User: The target is a fungal ABM domain-containing protein, with this sequence: MVYTIVVHLYAKDSPTDIEKLKNKLVEASQVYSKDRETIGWHVMQDHQDPRAFTIVERYERESSQKYHLENPYWKTFDPYVMPLLEKPMDLRRFNELDTSITASKDHRHEASHPDPSVSHMYDGAT

The starting binder is this nanobody: QLQLVESGGGLVQPGGSLRLSCEASGFTDDDWMYYWYRQAPGKQRELVAFITDDGIIYYADSVKGRFTISRDNAKNTVYLQMNSLRPEDTAIYYCAKSIGSRFYGDTYWGKGTPVTVSS

The two are predicted to dock like this:
Amino acid sequence: MVYTIVVHLYAKDSPTDIEKLKNKLVEASQVYSKDRETIGWHVMQDHQDPRAFTIVERYERESSQKYHLENPYWKTFDPYVMPLLEKPMDLRRFNELDTSITASKDHRHEASHPDPSVSHMYDGAT
Amino acid sequence: QLQLVESGGGLVQPGGSLRLSCEASGFTDDDWMYYWYRQAPGKQRELVAFITDDGIIYYADSVKGRFTISRDNAKNTVYLQMNSLRPEDTAIYYCAKSIGSRFYGDTYWGKGTPVTVSS
């Protein structure tokens, strides 16, 4: 089961601190994304509040996080980032729900003969 | 059972000193970071200092030169020596410890020790 961690960071109200945090998060994503059994290590800045950042970390399973924790890069990342924050980070842990589409026939109906030259996201468009 | 217990808080006059202690118990992994945070009434909790297992130390600008963080690995204890205390240092002081390589991931918090700086 994919193990997902979501982290919210809020930078101090300084353009310099915001830019430092942004650049360090980009670097961290490039480093941590290569860790064994790490599906992704994604970083985002809020669409409207430039001080707000979010990290989404996806691991193949809960035990896979150990490879991230063993990466020595944290000894650079953690002390760099902590002084840039106005408040402690908000971290939450999740078991990612399985949304994969098995080669399923049950949620797709063949009640009509769709026109293959017209592609609509949902029935009734147009 | 993972536990952090702070002690050493109290009432002190401006210019006085206090030494806070935080004893960690039940932790079986290598230590990464110990932190001191404080929270004044009606304010956000703020980082005061941290110390890493490699000996990297940070102090907030508001306490630099007055506070000293140290650790005793044999006792699983971290200390905050607070000198030249000011009324604005009045807060509840929290010890925190990160477990694993994520410094925010598995952060454990003590219940806090109150510090009041008043004449």

Where does it sit?

Model: It lies mainly against the target's helices. Numbering each chain sequentially, rather than by an antibody scheme, the binder's framework and CDR2 cover target Pro79, Met82, Pro83 and Pro88. CDR1 meets target Trp74, while CDR3 reaches Glu57, Leu69 and the surface around Phe77. Every structure and every effect on binding described here comes from computation, not from measurement.

User: What does Phe50Leu do in the binder's CDR2?

Model: It is predicted to be neutral, so Phe50 stays. The ring rests against target Pro79, Met82 and Pro83, whereas leucine reaches only Pro79. Elsewhere, binder Trp32 loses target Trp74, but binder Met33 and Asp53 pick up target Asp78 and Lys75 respectively, which may compensate.

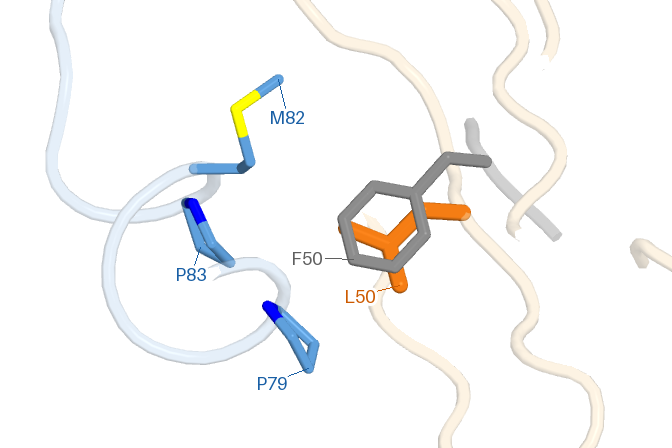
Phe50Leu beside target Pro79, Met82 and Pro83, with the old side chain gray, the new one orange and target residues blue. Here and below, any dashes link polar atoms that lie close in one sampled model; the text goes by what most predictions agree on, which may be fewer bonds.

User: And Ser101Gly, in CDR3?

Model: This change is expected to enhance affinity and is kept. Serine lies against target Leu69 and Trp74, while glycine only grazes Trp74 and Asp78. The contacts don't explain the gain, though glycine's flexibility may help the loop settle.

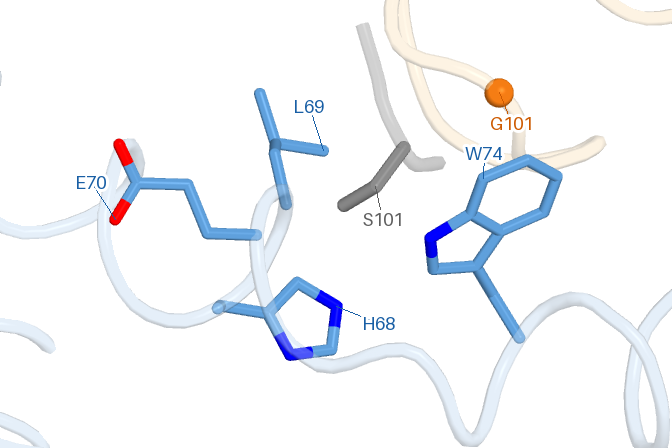
Ser101Gly with target His68, Leu69, Glu70 and Trp74.

User: What about Asp29Ser in CDR1?

Model: It ranks about level with the best design so far and is not adopted. Neither residue holds a lasting contact with the target. Hydrogen bonds from binder Arg102's backbone to target Asp78 and from binder Tyr104 to target His68 disappear, without apparent cost.

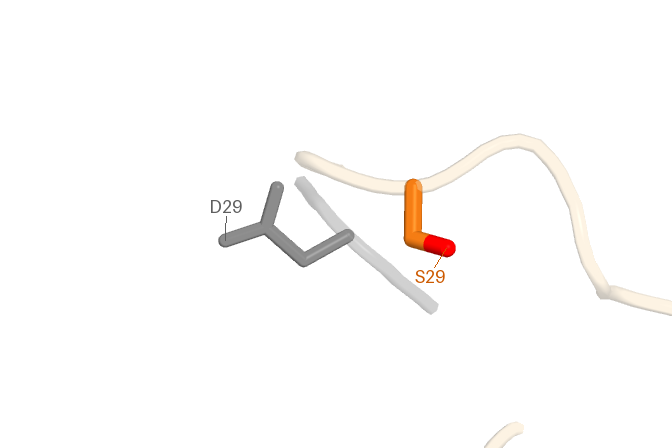
Asp29Ser, with the old binder laid onto the new pose and no target residue near enough to draw.

User: How does Tyr58Gln fare in CDR2?

Model: It is predicted to diminish binding, so tyrosine remains. Tyr58 leans on target Pro83, and aromatic rings generally pair well with proline. Losing that pairing is a plausible cause, but the glutamine variant cannot be placed reliably.

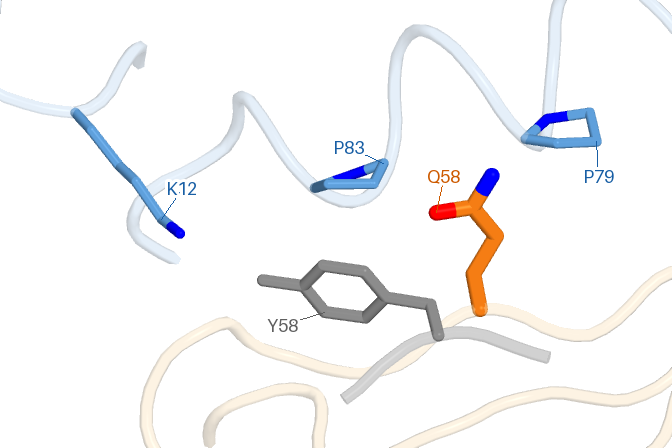
Tyr58Gln near target Lys12, Pro79 and Pro83.

User: And Tyr58Leu?

Model: That variant is expected to be a far weaker binder and is dropped. Its position on the target is also uncertain. With both a polar and an aliphatic replacement faring worse, the surface at target Pro83 seems to prefer tyrosine's flat ring, perhaps along with its hydroxyl.

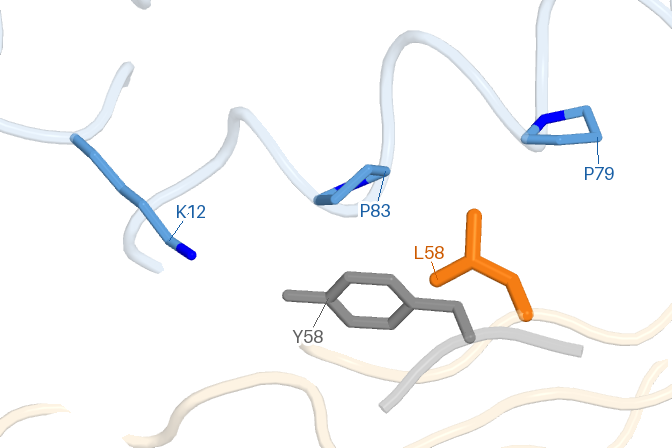
Tyr58Leu near target Lys12, Pro79 and Pro83.

User: What happens with Gly105Lys in CDR3?

Model: Predicted binding is essentially unchanged, and Gly105 stays. Glycine brushes target Met89 and Leu91, while lysine lies against Leu69 instead. The new contact may only repay the cost of ordering a long, flexible side chain.

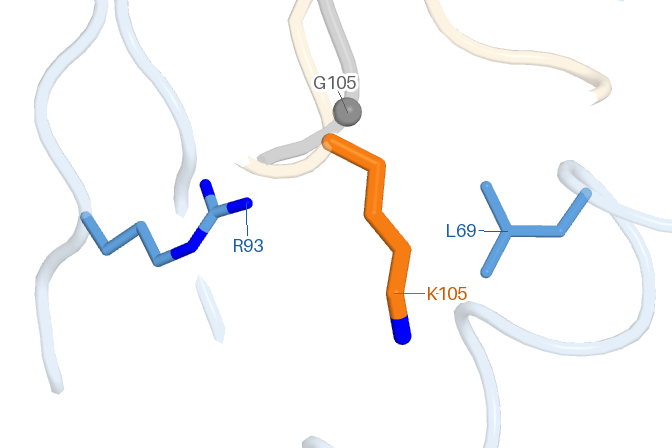
Gly105Lys with target Leu69 and Arg93.

User: What does Phe50Asp do?

Model: It is predicted to be strongly deleterious and is discarded. Phenylalanine covers target Pro79, Met82 and Pro83, while the aspartate variant has no dependable modelled arrangement. Since leucine is tolerated here, the likely problem is putting a short, charged group against a nonpolar patch.

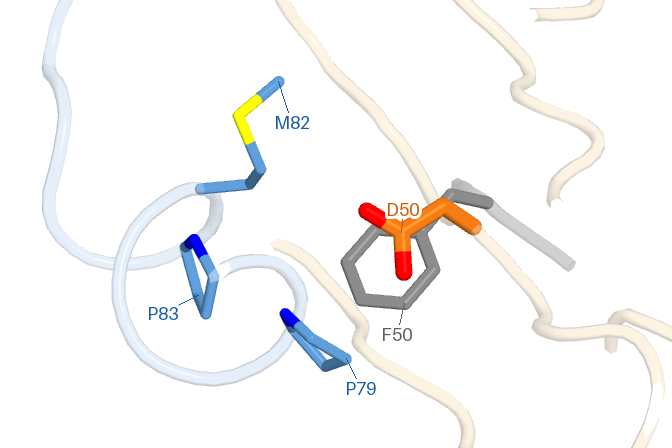
Phe50Asp beside target Pro79, Met82 and Pro83.

User: How about Tyr104Ser in CDR3?

Model: This step ranks better, so Ser104 joins Gly101 in the best design so far. Tyrosine hydrogen-bonds to target His68 and presses against His68 and Met89. Serine gives up Met89 but keeps the His68 interactions, and its backbone now hydrogen-bonds to target Gln65 and Arg93. The smaller side chain probably lets the main chain approach these polar partners.

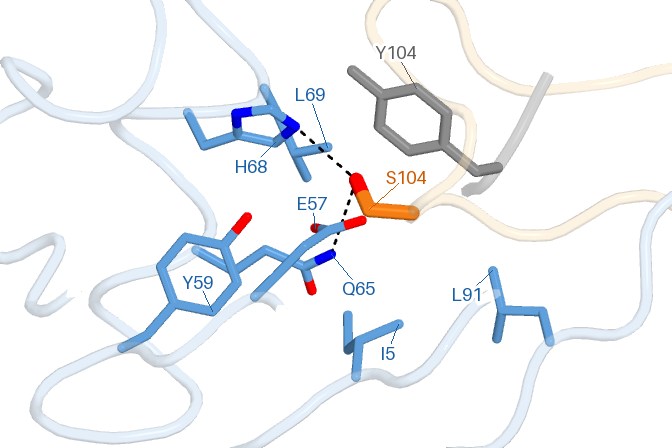
Tyr104Ser among target residues including Glu57, Gln65 and His68.

User: And Asp53Met in CDR2?

Model: The change is predicted to be neutral and is left out. Aspartate only skims target Trp74, and methionine finds no stable partner, suggesting that this position contributes little.

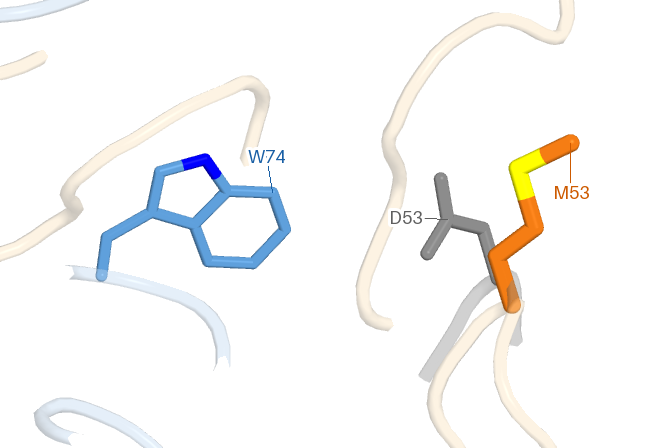
Asp53Met near target Trp74.

User: What comes of Phe103Leu in CDR3?

Model: It is predicted to boost binding and is carried forward. Phenylalanine sits in a largely hydrophobic pocket formed by target Leu9, Phe77, Asp78, Val81, Met82, Leu85 and Met89. Leucine lets go of Leu9 and Leu85, retains the rest and makes a backbone hydrogen bond to Asp78. Binder Arg102 also gains contact with target Trp74. A smaller nonpolar residue may fill the pocket while letting the loop seat more comfortably.

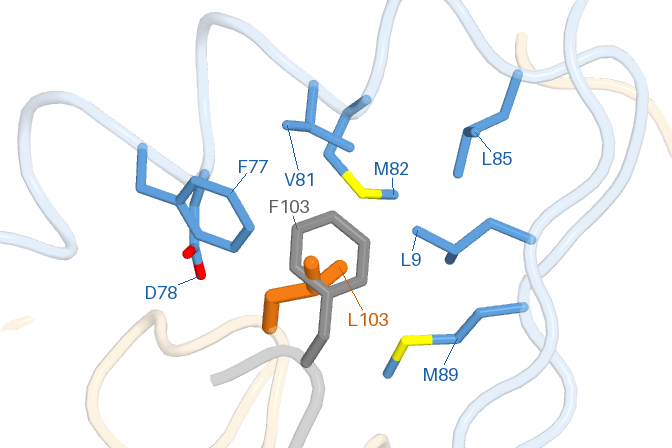
Phe103Leu among target residues including Leu9, Phe77, Asp78, Val81 and Met89.

User: What about Met33Phe in CDR1?

Model: It is expected to reduce affinity, so methionine is retained. Met33 touches target Trp74 and Pro79, and phenylalanine keeps both while adding Asp78. The contacts alone don't account for the loss, though a rigid ring may fit less easily than a flexible chain.

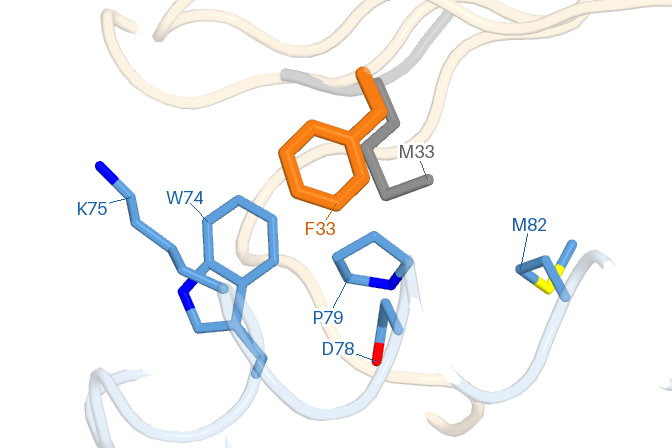
Met33Phe with target Trp74, Lys75, Asp78, Pro79 and Met82.

User: And Ile56Trp in CDR2?

Model: This variant ranks worse and is set aside. Isoleucine rests on target Pro79, whereas tryptophan makes no persistent contact. The indole is probably too bulky to take the same place.

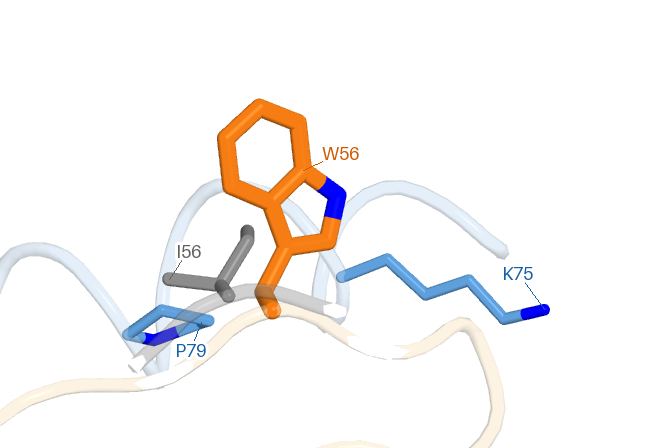
Ile56Trp near target Lys75 and Pro79.

User: How does Ser104Ile compare?

Model: It is predicted to be deleterious, and Ser104 stays. In the best design so far, serine hydrogen-bonds to target Glu57 and His68, and through its backbone to Gln65. Isoleucine sits against target Glu57, His68 and Leu69 without those bonds. Taken with the tyrosine result, this suggests the position needs to be both small and polar.

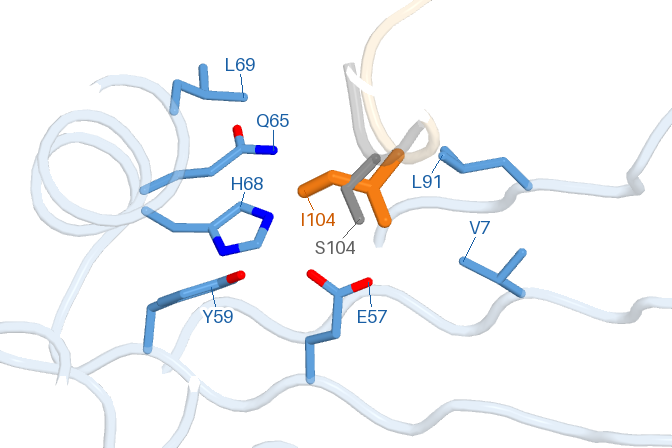
Ser104Ile among target residues including Glu57, Gln65, His68 and Leu69.

User: What does Asp106Gln do in CDR3?

Model: Affinity is expected to stay about the same, so Asp106 remains. Its salt bridge with target Arg93 gives way to a glancing contact. New hydrogen bonds, from binder Gln44 to target Lys87 and from binder Gly105's backbone to target Arg93, may make up the difference.

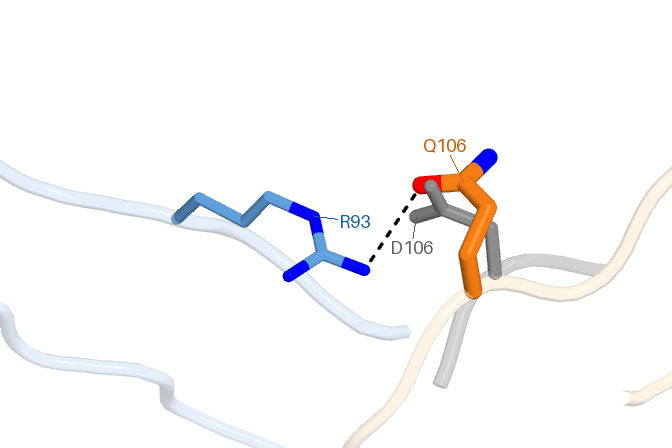
Asp106Gln beside target Arg93.

User: And Leu103Tyr?

Model: The result is expected to be a weaker binder, so leucine is kept. Tyrosine preserves the contacts with target Phe77, Asp78 and Met89, but trades Val81 and Met82 for Trp41, Ile55 and a hydrogen bond to Glu57. Binder Arg102 also loses its hydrogen bond to the backbone of target Leu69. Both aromatic residues rank below leucine, so a ring here may force the loop into a poorer fit.

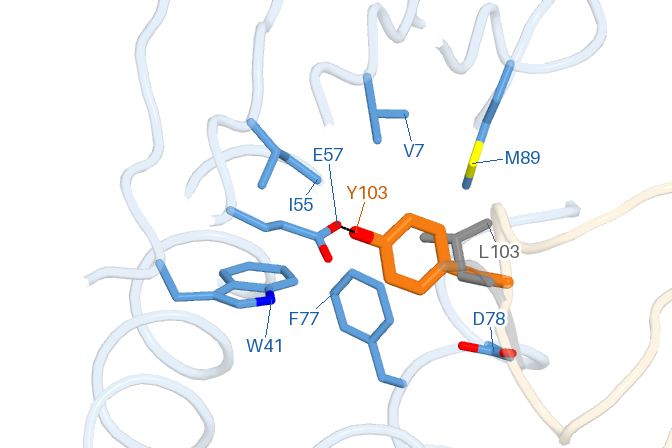
Leu103Tyr among target residues including Trp41, Ile55, Glu57 and Phe77.

User: What about Arg102Gly in CDR3?

Model: It is predicted to be beneficial and is adopted. Arginine lies along target Leu69 and Trp74, bonds to Leu69's backbone, and uses its own backbone to bond to target Asp78. Glycine keeps only the Asp78 bond and adds a backbone hydrogen bond to target His68. Binder Leu103 now reaches target Leu9 but loses its own bond to Asp78, and binder Asp31 leaves target Trp74. Removing the long side chain may let the loop sink deeper, outweighing those losses.

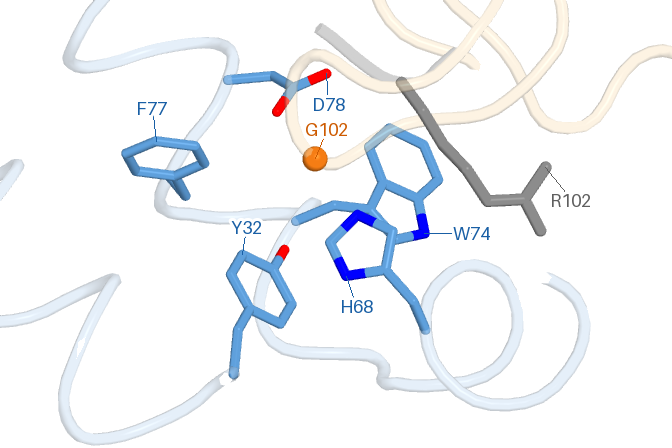
Arg102Gly, with the old binder laid onto the new pose, near target Tyr32, His68, Trp74, Phe77 and Asp78.

User: Which design is best overall?

Model: The one carrying Ser101Gly+Arg102Gly+Phe103Leu+Tyr104Ser, all in CDR3. It ranks far better than the start, and its interface is predicted with confidence.

Its sequence is: QLQLVESGGGLVQPGGSLRLSCEASGFTDDDWMYYWYRQAPGKQRELVAFITDDGIIYYADSVKGRFTISRDNAKNTVYLQMNSLRPEDTAIYYCAKSIGGGLSGDTYWGKGTPVTVSS

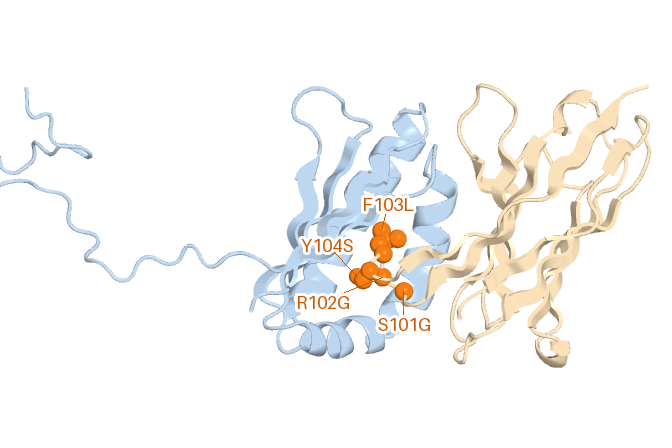
The whole final complex, with the target pale blue, the binder pale orange and the side chains that differ from the start as orange spheres.

User: What does this target want from a binder?

Model: The predictions favor a CDR3 with little bulk, whose backbone can hydrogen-bond to the target. That means glycine at binder positions 101 and 102, leucine at 103 for the pocket at target Leu9, Phe77 and Met89, and a small polar serine at 104 facing target Glu57, Gln65 and His68.

They also favor nonpolar cover over target Pro79, Met82 and Pro83, supplied by binder Met33, Ile56, Tyr58 and either phenylalanine or leucine at 50. In the final model, Tyr58 also hydrogen-bonds to target Lys12. Binder Tyr35 and Leu47 meet target Met82, and binder Tyr37, Arg45 and Trp109 meet target Pro88, though no step tests these. The changes tried at binder positions 29, 53, 105 and 106 make little predicted difference.

The predictions argue against aspartate at 50, giving up the ring at 58, bulky aromatics at 33, 56 or 103, and a large or nonpolar side chain at 104.